The target is V-type proton ATPase subunit G from Mesangiospermae.

Target sequence: MEANRGQNGIQQLLAVEQEAQHIVNAARNAKMARLKQAKEEAEKEIAEFRVRMEKEFQRKVAESSGDSGANVKRLELETDAKIQNLKVEAARISHDVVHMLLKHVNTVRT

Starting minibinder sequence: MSEKEKLKAEFEKYLYELVDLAPKIKDPYKKQYFANRLEELVILGKISGEAGLKSVIELAKEYIEQAKEAAA

All structures and binding effects described here are computational predictions, not measurements.

## Variant 1: Pro23Lys

When Pro23Lys is introduced into the starting design, predicted binding improves. In binder helix 1, both side chains rest against target Ile83, though lysine also approaches the like-charged Lys87. Replacing proline may steady the helix enough to offset that repulsion. This variant becomes the template, the best design so far, on which further mutations are made.

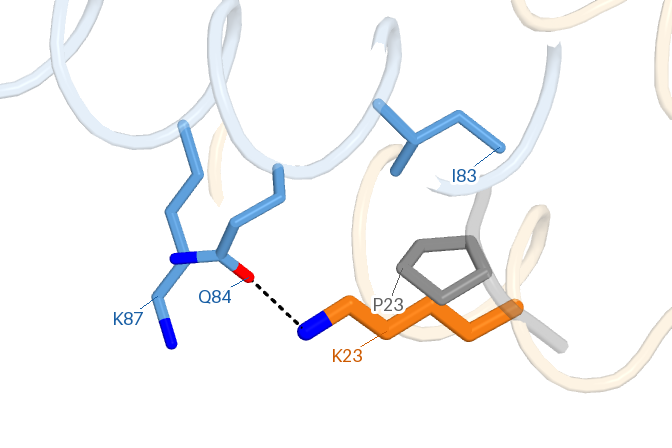
Pro23Lys, with the old side chain in gray, the new one in orange, and target Ile83, Gln84 and Lys87 in blue. In every panel, a dashed line is a polar contact in that particular model; the text counts only contacts that most of the models share.

## Variant 2: Ile43Glu

Ile43Glu yields a binder predicted to grip the target less firmly than the template does. Ile43, in helix 2, lies against target Phe49, while the glutamate variant cannot be placed reliably. A charge probably suits this aromatic surface poorly, and isoleucine stays.

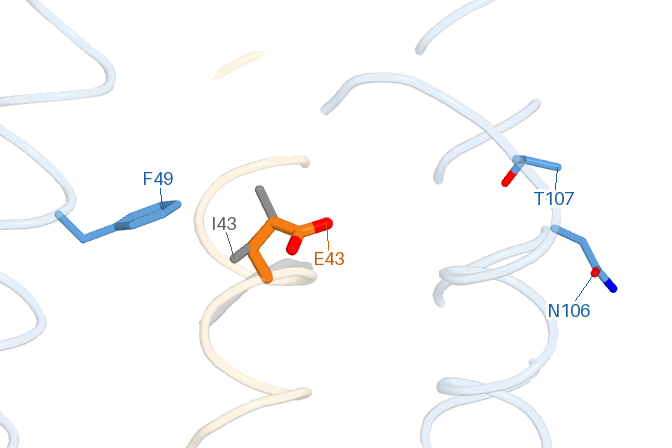
Ile43Glu, shown with target Phe49, Asn106 and Thr107.

## Variant 3: Lys31His+Glu40Ile

Judged against the template, Lys31His+Glu40Ile confers greatly diminished predicted binding. In the template's helix 2, Lys31 forms a salt bridge with target Asp80, and Glu40 with target Arg50. The variant has no dependable binding arrangement and is dropped. Losing either charge pair could be responsible.

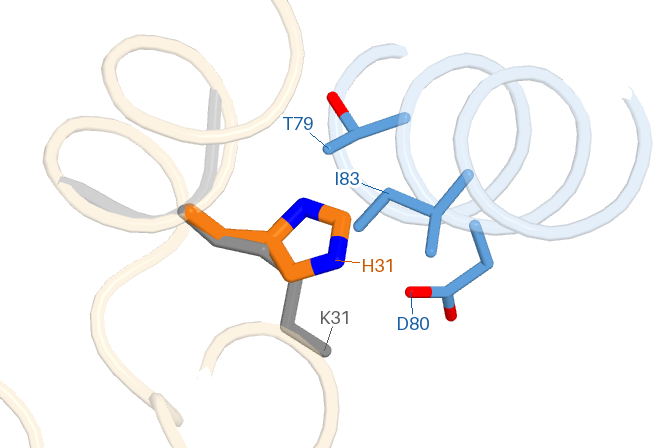
Lys31His overlaid on the template's pose, with target Thr79, Asp80 and Ile83.

## Variant 4: Ser55Ile

Relative to the template, Ser55Ile makes the modelled interaction much stronger. Ser55, in helix 3, only grazes the target, whereas isoleucine settles against its Ala42, Glu43 and Ile46. The larger, nonpolar side chain seems to fill space that serine leaves open. The gain comes despite a lost hydrogen bond between binder Asn36 and target Lys82, and Ile55 joins the template.

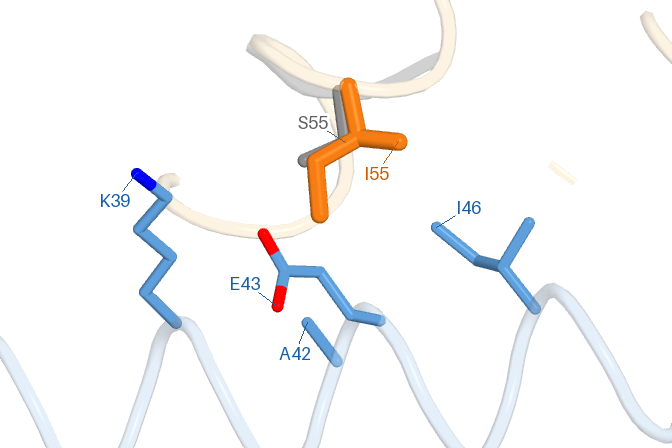
Ser55Ile, shown with target Lys39, Ala42, Glu43 and Ile46.

## Variant 5: Glu39Ile+Ala51Tyr

When Glu39Ile+Ala51Tyr is introduced into the template, predicted binding declines sharply. Glu39, in helix 2, pairs with target Lys82 and touches Met53 and Leu86, while Ala51, in helix 3, meets target Ala38. No reliable complex emerges for the variant, which is set aside. The cause could be the missing salt bridge, crowding by tyrosine, or both.

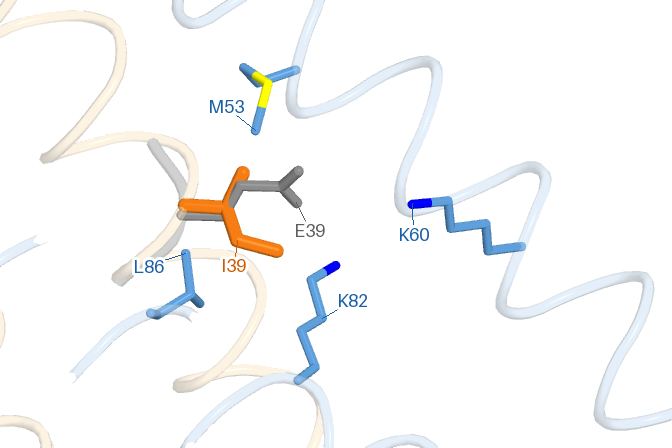
Glu39Ile overlaid on the template's pose, with target Met53, Lys60, Lys82 and Leu86.

## Variant 6: Ala51Met+Ile55Leu

Ala51Met+Ile55Leu yields a binder expected to hold the target far less firmly than the template does. Binder position 51 shifts its contact from target Ala38 to Lys39. Leu55 still reaches target Ala42 and Ile46 but trades Glu43 for Lys39. Both new side chains are nonpolar, so size or shape probably matters here, though neither mutation can be blamed alone. Ala51 and Ile55 remain.

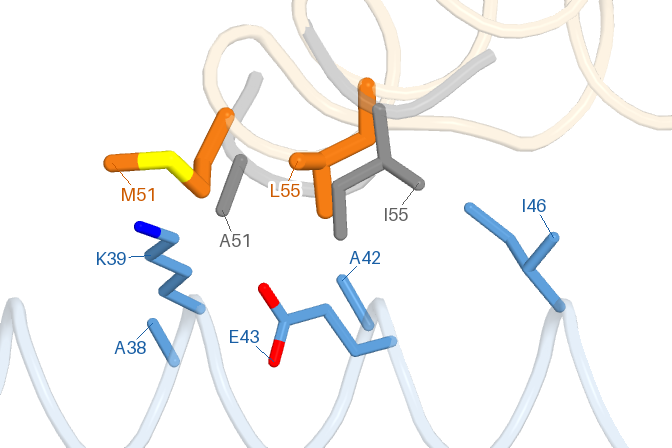
Ala51Met+Ile55Leu, shown with target Ala38, Lys39, Ala42, Glu43 and Ile46.

## Variant 7: Glu12Lys

Judged against the template, Glu12Lys confers essentially no change in computed binding. Glu12, in helix 1, hydrogen-bonds to target Ser94. Lysine instead bonds to the backbone of target Ala91 and leans on that residue and Ile93. The new contacts appear to compensate for the old, and the template keeps Glu12.

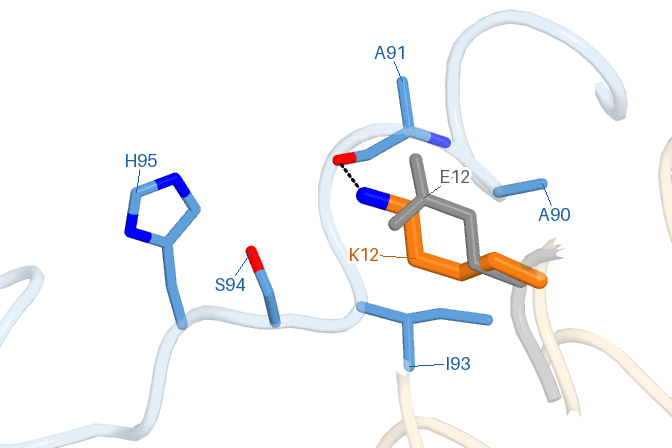
Glu12Lys, shown with target Ala91, Ile93 and Ser94.

## Variant 8: Ile55Glu

Relative to the template, Ile55Glu makes the predicted interaction much weaker. Binder Ile55 sits against target Ala42, Glu43 and Ile46, but the variant's placement is uncertain. Glutamate would bring a negative charge to a largely nonpolar patch beside another glutamate, a likely reason for the loss. Ile55 is retained.

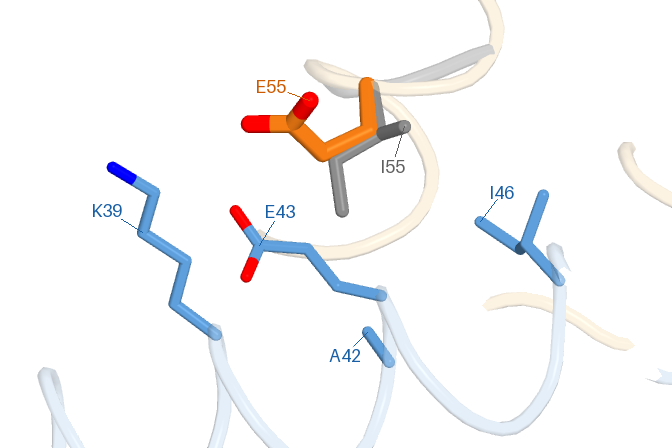
Ile55Glu overlaid on the template's pose, with target Lys39, Ala42, Glu43 and Ile46.

## Variant 9: Tyr33Trp

When Tyr33Trp is introduced into the template, modelled binding falls steeply. Tyr33, in helix 2, rests against target Phe57. Tryptophan loses that contact and merely brushes target Glu54, suggesting that the larger ring does not fit the same space. Binder Asn36 regains its hydrogen bond to target Lys82 without rescuing the variant, so Tyr33 stays.

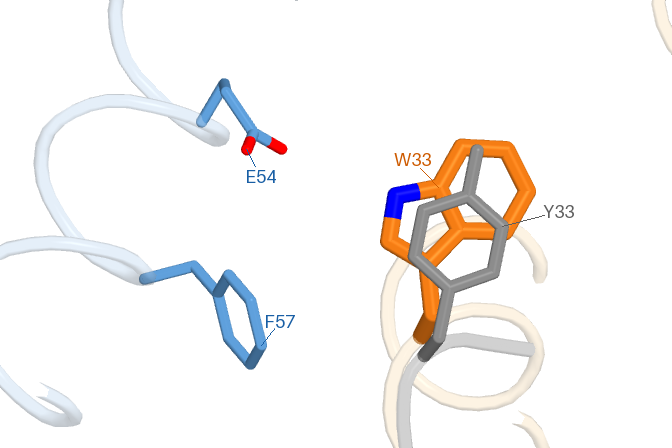
Tyr33Trp, shown with target Glu54 and Phe57.

## Variant 10: Arg37Lys+Leu59Ile

Arg37Lys+Leu59Ile yields a binder predicted to grip the target more firmly than the template does. Lys37, in helix 2, preserves the salt bridge to target Glu54, and Ile59, in helix 3, lies against target Arg50 as leucine does. These unchanged partners do not explain the gain or reveal which mutation provides it. Both are carried forward.

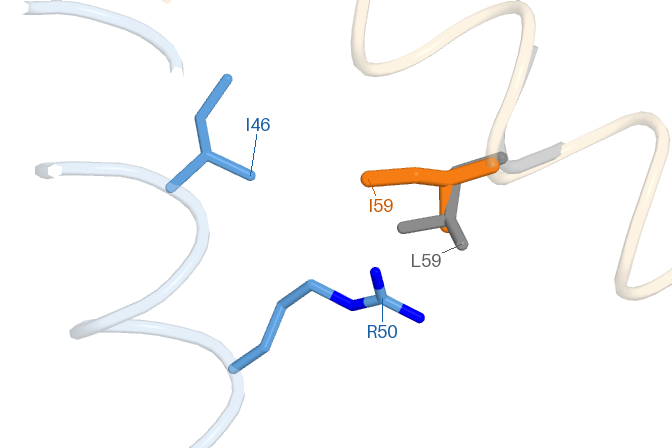
Leu59Ile, shown with target Ile46 and Arg50.

## Variant 11: Leu38Phe

Judged against the template, Leu38Phe confers diminished predicted binding. In helix 2, phenylalanine keeps leucine's contact with target Leu86 and also reaches Lys87. However, binder Tyr16 loses touch with that lysine, and binder Lys23 loses the hydrogen bond it makes to target Gln84 in the template. The ring may gain its contact at its neighbors' expense, and Leu38 is kept.

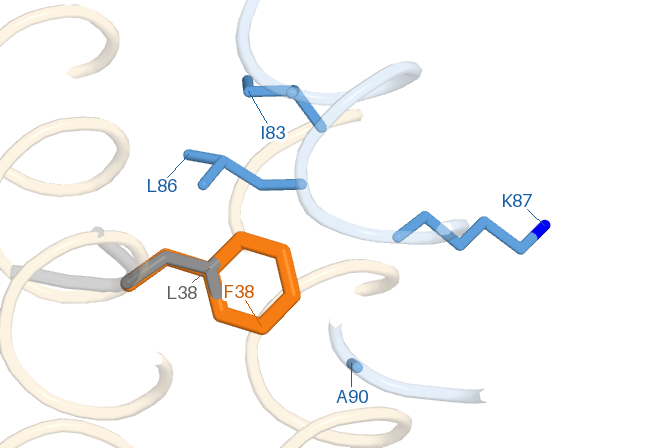
Leu38Phe, shown with target Ile83, Leu86, Lys87 and Ala90.

## Variant 12: Lys8Arg+Leu44Phe

Relative to the template, Lys8Arg+Leu44Phe makes the computed interaction far weaker. Lys8, in helix 1, touches target Ile93, and Leu44, in helix 2, nestles against target Ile46 and Phe49. Phenylalanine may be too bulky there, but with simultaneous mutations and no trustworthy model of the complex, the cause stays open. Neither is adopted.

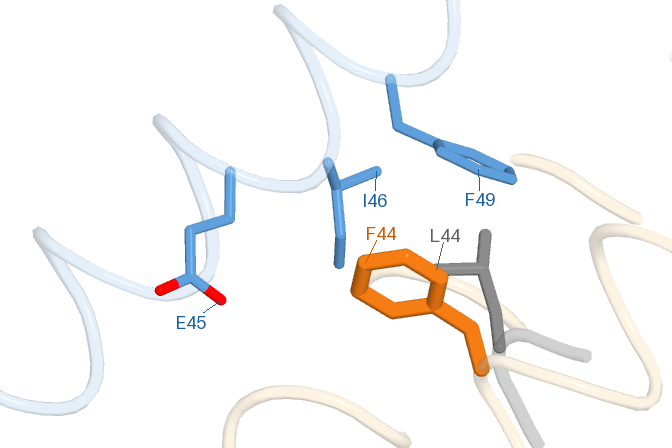
Leu44Phe, shown with target Glu45, Ile46 and Phe49.

## Variant 13: Phe11Leu+Val19Ala

When Phe11Leu+Val19Ala is introduced into the template, predicted binding holds roughly steady. Both mutations shrink side chains in helix 1. Leu11 retains little of phenylalanine's contact with target Ile93, while Ala19, like valine, meets target Lys87. A new salt bridge from binder Asp20 to that lysine may offset the reduced packing. The template is unchanged.

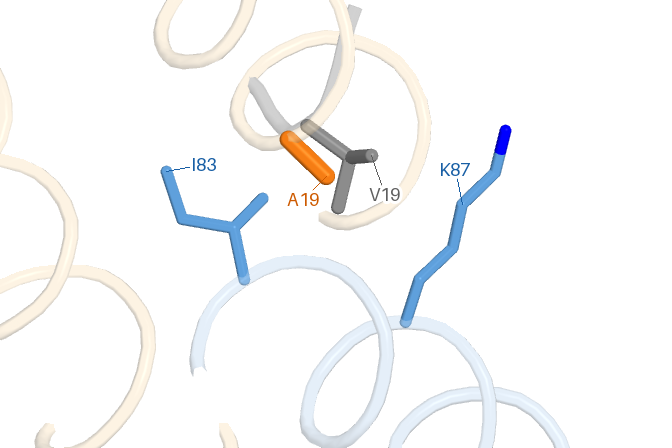
Val19Ala, shown with target Ile83 and Lys87.

## Variant 14: Glu40Leu

Glu40Leu yields a binder expected to grip the target much less firmly than the template does. Binder Glu40 lies against target Phe49, Arg50 and Met53, forming a salt bridge with the arginine. With leucine, no convincing bound arrangement emerges. Nonpolar bulk apparently cannot replace the charge pair, so Glu40 stays.

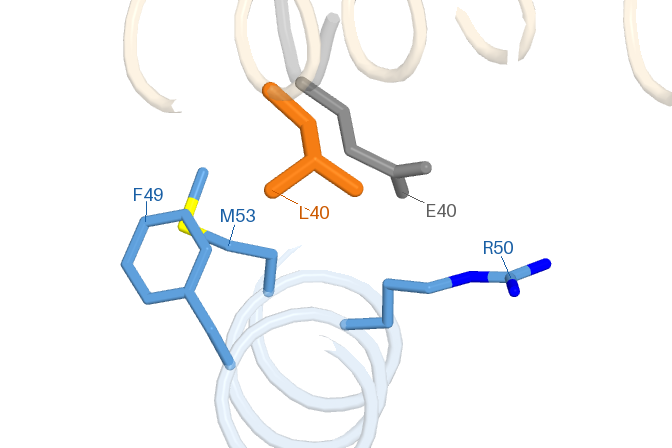
Glu40Leu, shown with target Phe49, Arg50 and Met53.

## Variant 15: Glu5Leu+Ile59Val

Judged against the template, Glu5Leu+Ile59Val confers no clear change in predicted binding. Glu5, in helix 1, has no consistent target contact, and leucine only skims target Val98. Binder Val59 touches target Arg50 just as isoleucine does. The interface seems little altered, and neither mutation is kept.

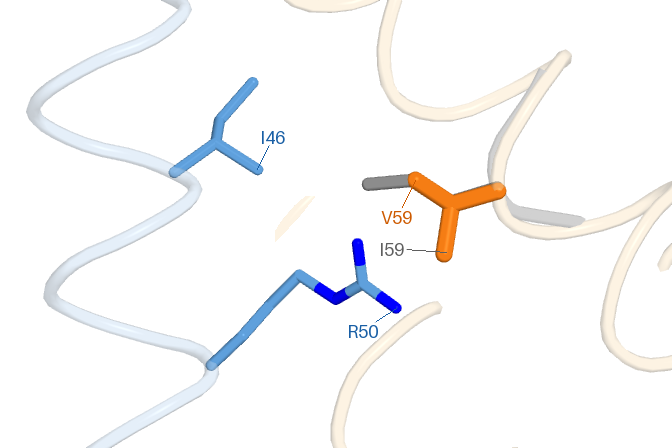
Ile59Val, shown with target Ile46 and Arg50.

## Variant 16: Glu40Arg

Relative to the template, Glu40Arg makes the modelled interaction much weaker. It puts a positive charge where binder Glu40 pairs with target Arg50, and the variant cannot be positioned with confidence. Repulsion may contribute, but neutral leucine also fares badly, so loss of the acidic group is the simpler inference. The template keeps Glu40.

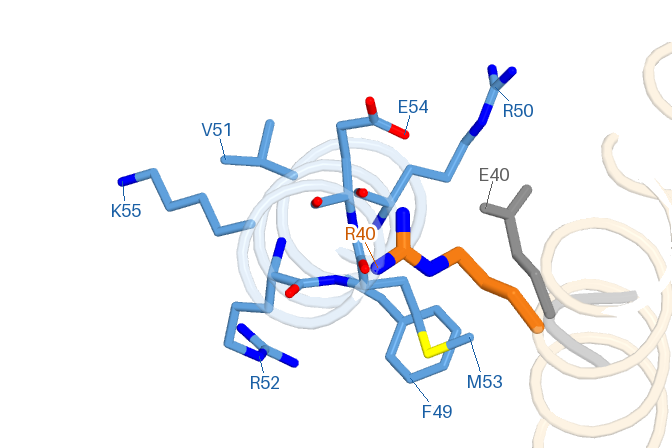
Glu40Arg overlaid on the template's pose, with target Phe49, Arg50, Met53 and Glu54.

## The best design and what the target favors

The best design overall is Pro23Lys+Arg37Lys+Ser55Ile+Leu59Ile, reached in variant 10 and predicted to bind far better than the starting design.

Final sequence: MSEKEKLKAEFEKYLYELVDLAKKIKDPYKKQYFANKLEELVILGKISGEAGLKIVIEIAKEYIEQAKEAAA

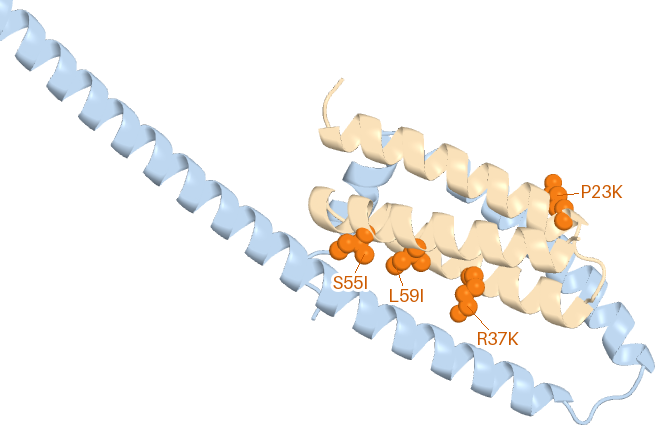
The whole final complex, with the target in pale blue, the binder in pale orange and the side chains that differ from the start as orange spheres.

The predictions favor a binder that matches the target's nonpolar helical surfaces with closely fitting side chains. Isoleucine at binder position 55, facing target Ala42 and Ile46, gives the clearest gain. In helix 2, the preferred residues are Ile43 against target Phe49, Tyr33 against target Phe57 and Leu38 against target Leu86. Binder Leu44 and the small Ala51 also look worth keeping, though that evidence comes only from paired mutations.

Among charged positions, the strongest case is for binder Glu40 opposite target Arg50. Binder Lys31, Lys37 and Glu39 complement target Asp80, Glu54 and Lys82, respectively, but their separate contributions are untested. In helix 1, lysine is favored over proline at position 23, while binder positions 5, 11, 12 and 19 tolerate the substitutions tried.

The predictions argue against placing glutamate at the nonpolar binder positions 43 and 55, removing the acid at 40, or putting bulkier aromatic side chains at 33 and 38.